The target is a DUF465 domain-containing protein from Acidobacteriota, possibly just one domain of it. Its site is a helical surface that mixes hydrophobic and charged side chains, and the binder is a nanobody.

Target sequence: MSYESIKAELLKNDAEFKRLYQEHQDCEGRLESIQEQGNLSADEETQAKAIKLHKLALKDRMESIIRSHSAT

Starting nanobody: QVQLVESGGSLVQPGGSLRLSCAASGRTSDIDIMGWFRQAPGKEREFVAAIGKLSGSINYADSAKGRFTLSRDNTKNTVYLQMNSLKPDDTAVYYCAAITLRRVGSSFVSVWYWGQGTQVTVSS

Folding the sequences together gives this model.
């Protein structure tokens, strides 16, 4: 199966993958909201960096799951 | 239980280059992210760069873009930070970090692991 086909099936049928995806989308929304201001406080910069790393970790975990389905 | 060991910190002149290494051991299959932070005296620890283990996505702090290159050897569970065009402002203790995701209820929490740090000093 293609990468995109596996991802689509997981989003439909795998509750864990759907949670990861939703949290990743939530991180993207939070980052957009923070960055729309243009001038970030020190606290906002720290928050944005933590969100970016959490988002990256979510992406990496989703990638791991997709690869395990490709190997079956 | 992830252990991180940094190496490569040194005294260098402005304009010089340095390569930092961080080797992970323990439950390395659980690692989602590896990267680098730094802390200068009297300042808070600041993000430098991070890479996803499988995704390969890299994020750089603005201060690192164009001068620092993060790379990874997955077979050794090691990340490297190549630092070029070093400036006195780059003087800091550089910490390796690893992140694993742990499920807590219906959401995910990042669990952080830190190395001991390696000193980088940029001075004439």
């Amino acid at each position: 199966m293609s990468y995109e086909s596996i991802k689509a099936e997981l989003l439909k049928n795998d509750a864990e993958f759907k949670r990861l995806y939703q949290e990743h989308q939530d991180c993207e929304g939070r980052l957009e909201s923070i960055q729309e201001q243009g001038n970030l406080s020190a606290d906002e910069e720290t928050q944005a960096k933590a969100i970016k790393l959490h988002k990256l970790a979510l992406k990496d975990r989703m990638e791991s799951i997709i690869r395990s389905h490709s190997a079956t | 239980q992830v252990q991180l060991v940094e190496s490569g910190g040194s005294l260098v002149q402005p304009g010089g280059s340095l390569r930092l290494s961080c080797a992970a051991s323990g439950r390395t299959s659980d690692i989602d992210i590896m990267g680098w932070f730094r802390q200068a005296p009297g300042k808070e620890r600041e993000f430098v760069a991070a890479i996803g283990k499988l995704s390969g996505s890299i994020n750089y702090a603005d201060s690192a873009k164009g001068r620092f290159t993060l790379s990874r050897d997955n077979t050794k569970n090691t990340v490297y930070l190549q630092m070029n065009s070093l400036k006195p402002d780059d003087t800091a203790v550089y910490y390796c970090a690893a992140i694993t995701l742990r499920r807590v209820g219906s959401s995910f929490v990042s669990v952080w692991y830190w190395g001991q740090g390696t000193q980088v000093t940029v001075s004439s």

Numbering is sequential along each chain, without an antibody scheme. All structures and effects here are model predictions, untested by experiment. Each design mutates the nanobody's best version so far, the parent, and is compared with it.

What does V109L do in CDR3? Predicted affinity is about the same. Valine and leucine both only graze the target's H54, so the extra carbon finds little to contact.

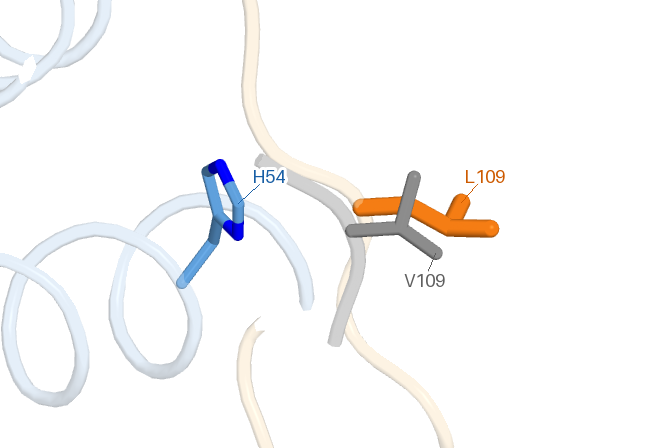
V109L beside target H54, with the old side chain gray, the new one orange and target residues blue. Here and below, any dashes link polar atoms that lie close in one sampled model; the text goes by what most predictions agree on, which may be fewer bonds.

How does N59V fare in CDR2? Predicted affinity holds steady. Valine is more hydrophobic than asparagine, but it too merely brushes the target's L56.

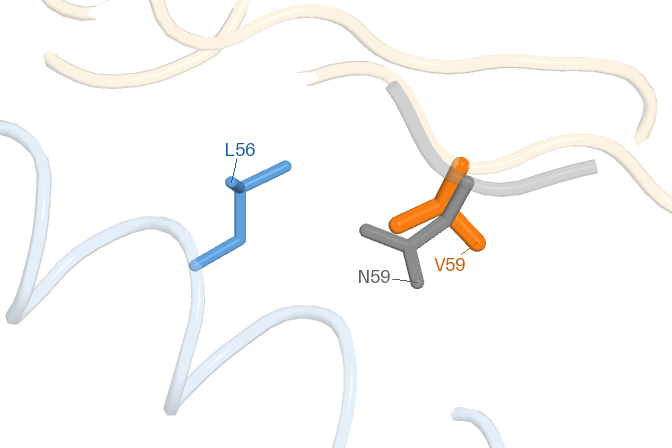
N59V beside target L56.

What follows from I33Q in CDR1? Predicted affinity is lower. Isoleucine rests against the target's L56 and A57. Glutamine keeps these contacts and hydrogen-bonds to the L56 backbone, but the binder's L54 loses its backbone hydrogen bond to target D60. The new bond probably cannot repay that loss and the cost of placing a polar amide on a hydrophobic patch.

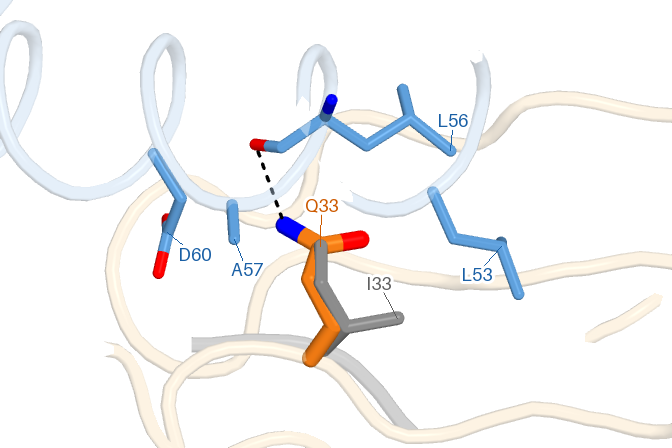
I33Q with target L53, L56, A57 and D60.

What is the effect of S106D in CDR3? Predicted affinity is essentially unchanged. Serine lies at the fringe of the target's R19 and E23, while aspartate forms a salt bridge with R19. Such a pair may gain little if water already solvates both charges well.

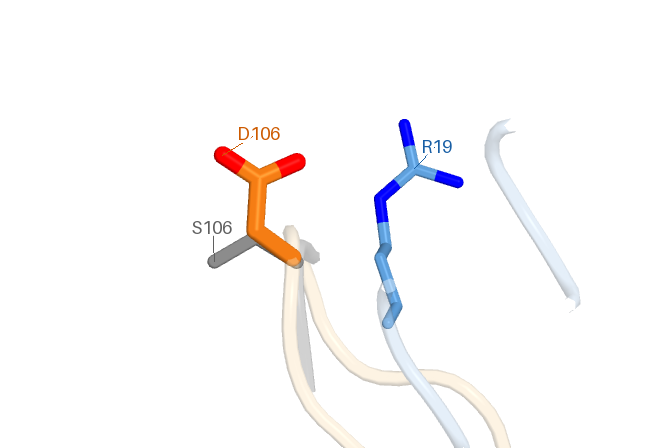
S106D beside target R19.

What happens with G52N in CDR2? This design has lower predicted affinity. Glycine hardly meets the target's L56 and D60, whereas asparagine bonds to the L56 backbone and leans on D60. The binder's I33 and W112 gain contacts with target L53 and A50, respectively, but its K53 loses a backbone hydrogen bond to target D60, and its D32 moves away from target A57 and D60. Adding a side chain seems to shift how the loops sit.

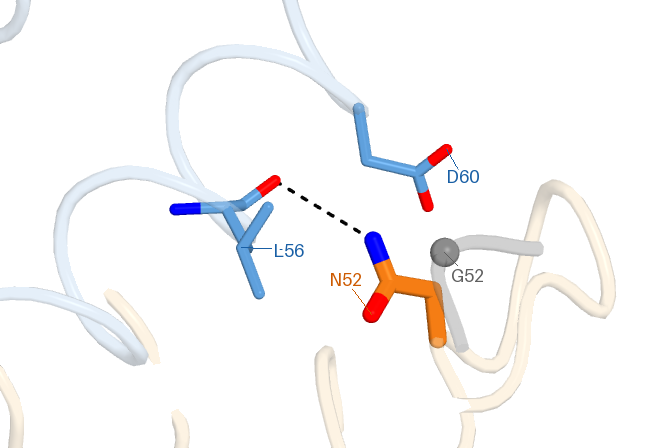
G52N with target L56 and D60.

What do N59Q in CDR2 and S106F in CDR3 do together? Predicted affinity stays level. Glutamine reaches the target's L56 more fully than asparagine did, while phenylalanine, like serine, only skims target R19. The added contact brings the pair no evident benefit.

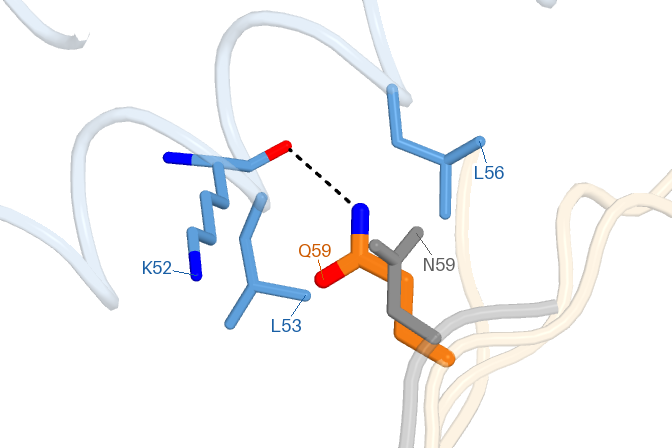
N59Q with target K52, L53 and L56.

How does L101W in CDR3 turn out? Predicted affinity is far lower. Leucine nestles against the target's A57, L58 and R61, with a backbone hydrogen bond to R61. With tryptophan, the binder cannot be placed reliably, so its contacts are unknown. The double ring may be too large for this space.

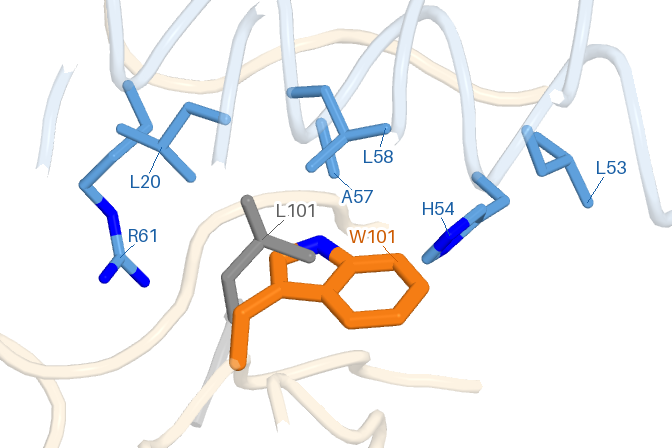
L101W with target L20, L53, H54, A57, L58 and R61.

What does L54Y do in CDR2? Predicted affinity is higher. Both residues make backbone hydrogen bonds to the target's D60 and R67. Leucine lies against target S64 and R67, and tyrosine against D60 and S64, where its flat ring plausibly covers the helix better. This design becomes the parent.

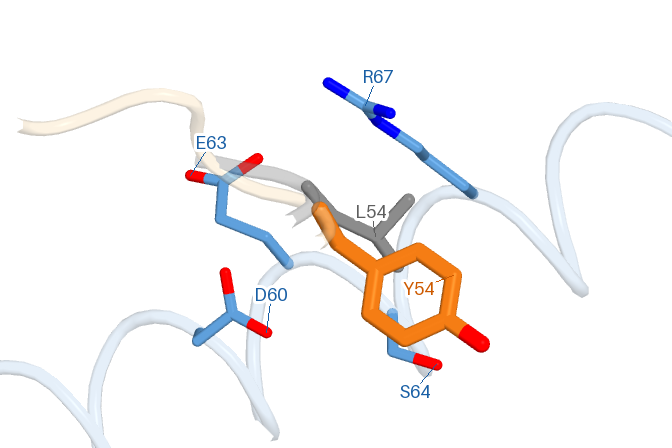
L54Y with target D60, E63, S64 and R67.

What comes of pairing K53V and S57D in CDR2? Again, predicted affinity is higher. Valine retains lysine's backbone hydrogen bond to the target's D60. Aspartate turns serine's hydrogen bond with target K59 into a salt bridge, and the binder's D32 gains contact with target D60. Charge pairing is an attractive explanation, but neither mutation is tried alone. Both are carried forward.

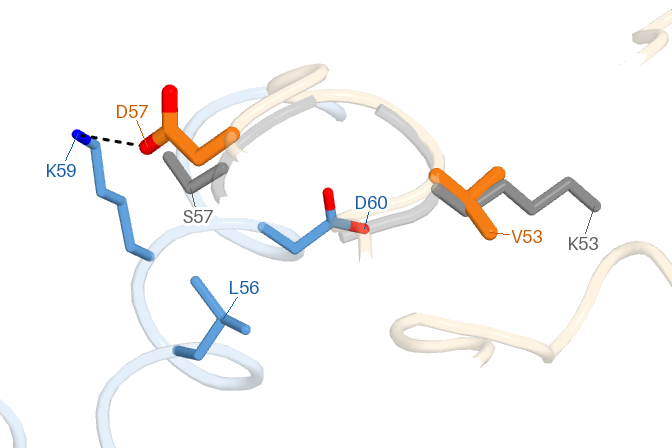
S57D and K53V with target L56, K59 and D60.

How do Y54S in CDR2 and L101Q in CDR3 fare together? Predicted affinity is much lower. Serine keeps tyrosine's backbone bonds and touches the target's D60, E63 and S64, but has no ring. Glutamine touches target A57 and bonds to its backbone, while giving up leucine's contacts with L58 and R61. Lost hydrophobic surface at either position could be responsible.

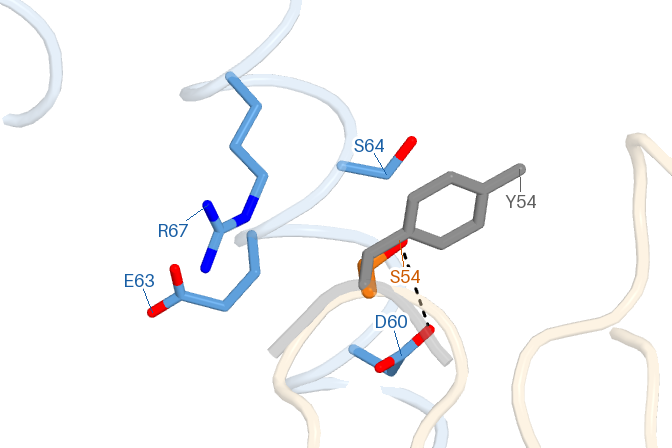
Y54S with target D60, E63, S64 and R67.

What about Y54F alone? Predicted affinity is comparable to the parent's. Phenylalanine preserves the backbone bonds to the target's D60 and R67 and the packing against D60 and S64. This suggests that tyrosine contributes through its ring and that its hydroxyl is dispensable. The parent keeps tyrosine.

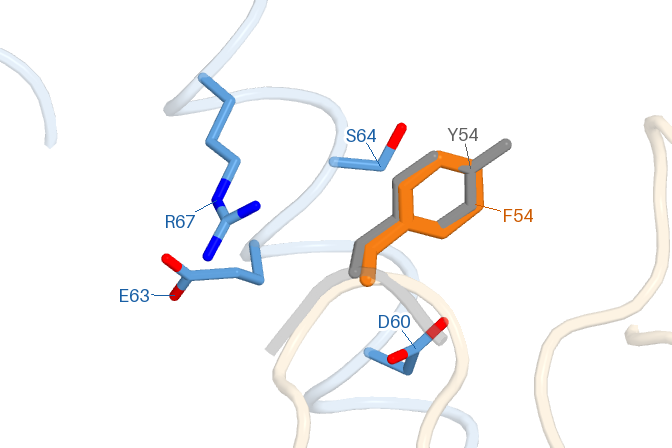
Y54F with target D60, E63, S64 and R67.

What is the result of S110T in CDR3? Predicted affinity hardly moves. Serine hydrogen-bonds to the target's H54, which threonine scarcely reaches. The binder's F108 also loses a backbone bond to that histidine, while its D57 gains packing against target K59. Either the changes offset each other or these bonds are worth little.

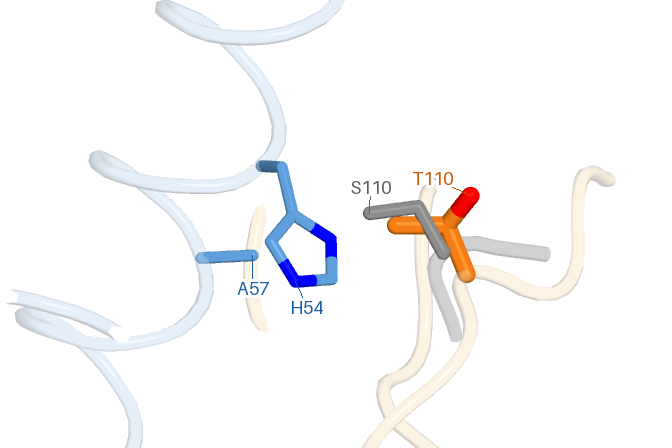
S110T with target H54 and A57.

What happens with L101Y in CDR3? The design has far lower predicted affinity. Leucine's fit against the target's A57, L58 and R61 gives way to a complex too uncertain to interpret. Together with the tryptophan and glutamine designs, this suggests that the spot suits a moderately sized aliphatic side chain.

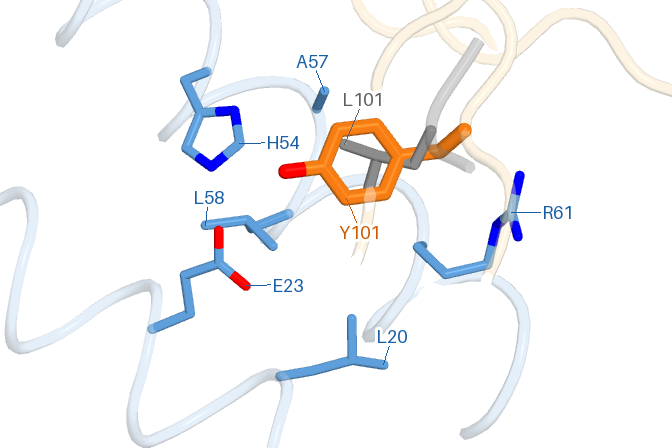
L101Y with target L20, E23, H54, A57, L58 and R61.

How does V109T in CDR3 compare? Predicted affinity is similar. Threonine swaps a methyl group for a hydroxyl and, like valine, makes only glancing contact with the target's H54. This position seems tolerant of modest changes in size or polarity.

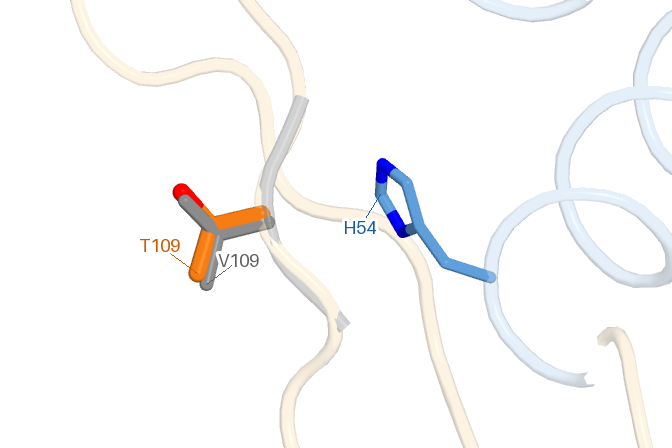
V109T beside target H54.

What follows from D32A in CDR1 with D57H in CDR2? Predicted affinity is lower. Alanine still touches the target's A57 but loses aspartate's contact with D60 and salt bridge to R61. Histidine gives up the salt bridge to target K59 and only brushes L56. The binder's L101 also loses its backbone bond to target R61. These lost polar links probably matter, though the cost cannot be assigned to either mutation.

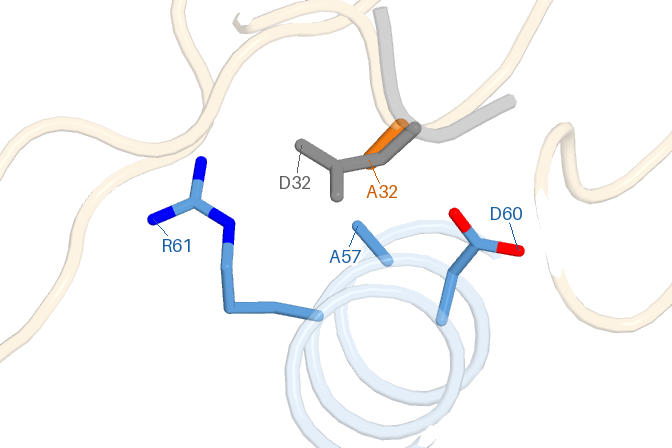
D32A with target A57, D60 and R61.

What do D57E in CDR2 and S107L in CDR3 do together? Predicted affinity shows no real change. Glutamate maintains the salt bridge to the target's K59 and adds contact with L56. Leucine, like serine, stays at the margin of target E23. Either acid appears able to serve at binder position 57.

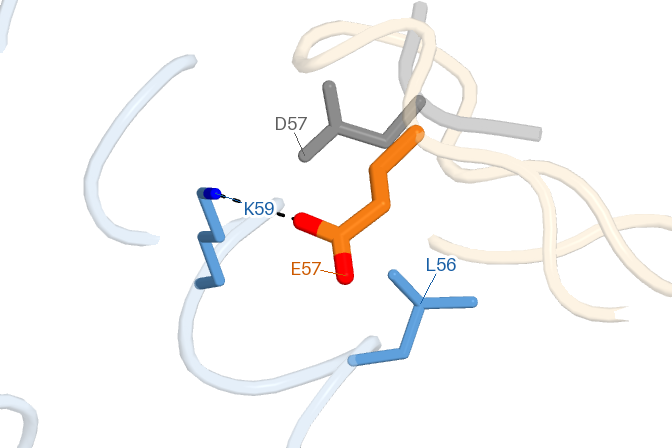
D57E with target L56 and K59.

What does D32N do in CDR1? Predicted affinity is higher. Aspartate forms a salt bridge with the target's R61 but sits close to the negatively charged D60. Neutral asparagine hydrogen-bonds to both and lies against A57, D60 and R61. It likely relieves the repulsion while keeping polar links that alanine could not offer. This mutation is kept.

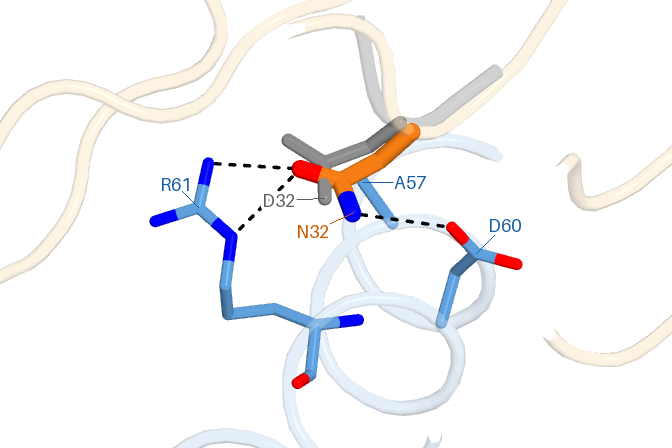
D32N with target A57, D60 and R61.

The best design overall carries D32N, K53V, L54Y and S57D. Its predicted affinity is far higher than the starting nanobody's, and its interface is modelled with confidence.

Final nanobody: QVQLVESGGSLVQPGGSLRLSCAASGRTSDINIMGWFRQAPGKEREFVAAIGVYSGDINYADSAKGRFTLSRDNTKNTVYLQMNSLKPDDTAVYYCAAITLRRVGSSFVSVWYWGQGTQVTVSS

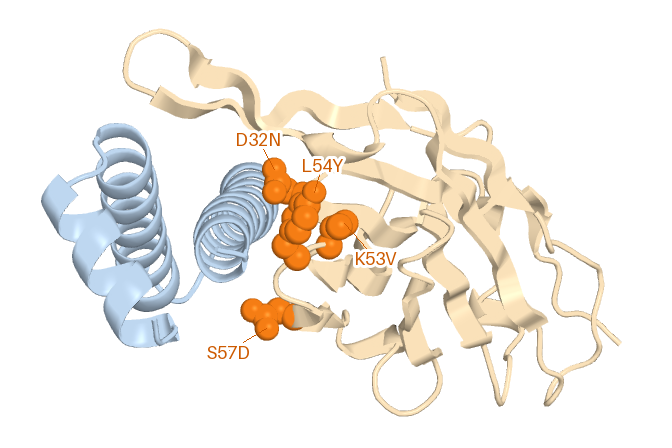
The final complex, with the target pale blue, the binder pale orange and side chains that differ from the start shown as orange spheres.

Against this target, the predictions favor a hydrophobic core with well-matched polar partners around it. Binder position 101 is best as leucine, against target A57, L58 and R61, and position 33 as isoleucine, against target L56 and A57. The binder's F108 spans target E16, R19, L20, E23 and L58, while its F47 and W112 meet target L53, though these positions are never varied.

Around the target's D60, the predictions favor a neutral amide at binder position 32, an aromatic ring at 54 and intact backbone hydrogen bonds from 53 to 55. An acid at binder position 57 complements target K59, although its benefit is seen only alongside K53V. The mutations tried at binder positions 59, 106, 107, 109 and 110 make little difference. The predictions argue against large aromatics at binder position 101, glutamine at 33, asparagine in place of glycine at 52, and a negative charge at 32, beside the target's D60.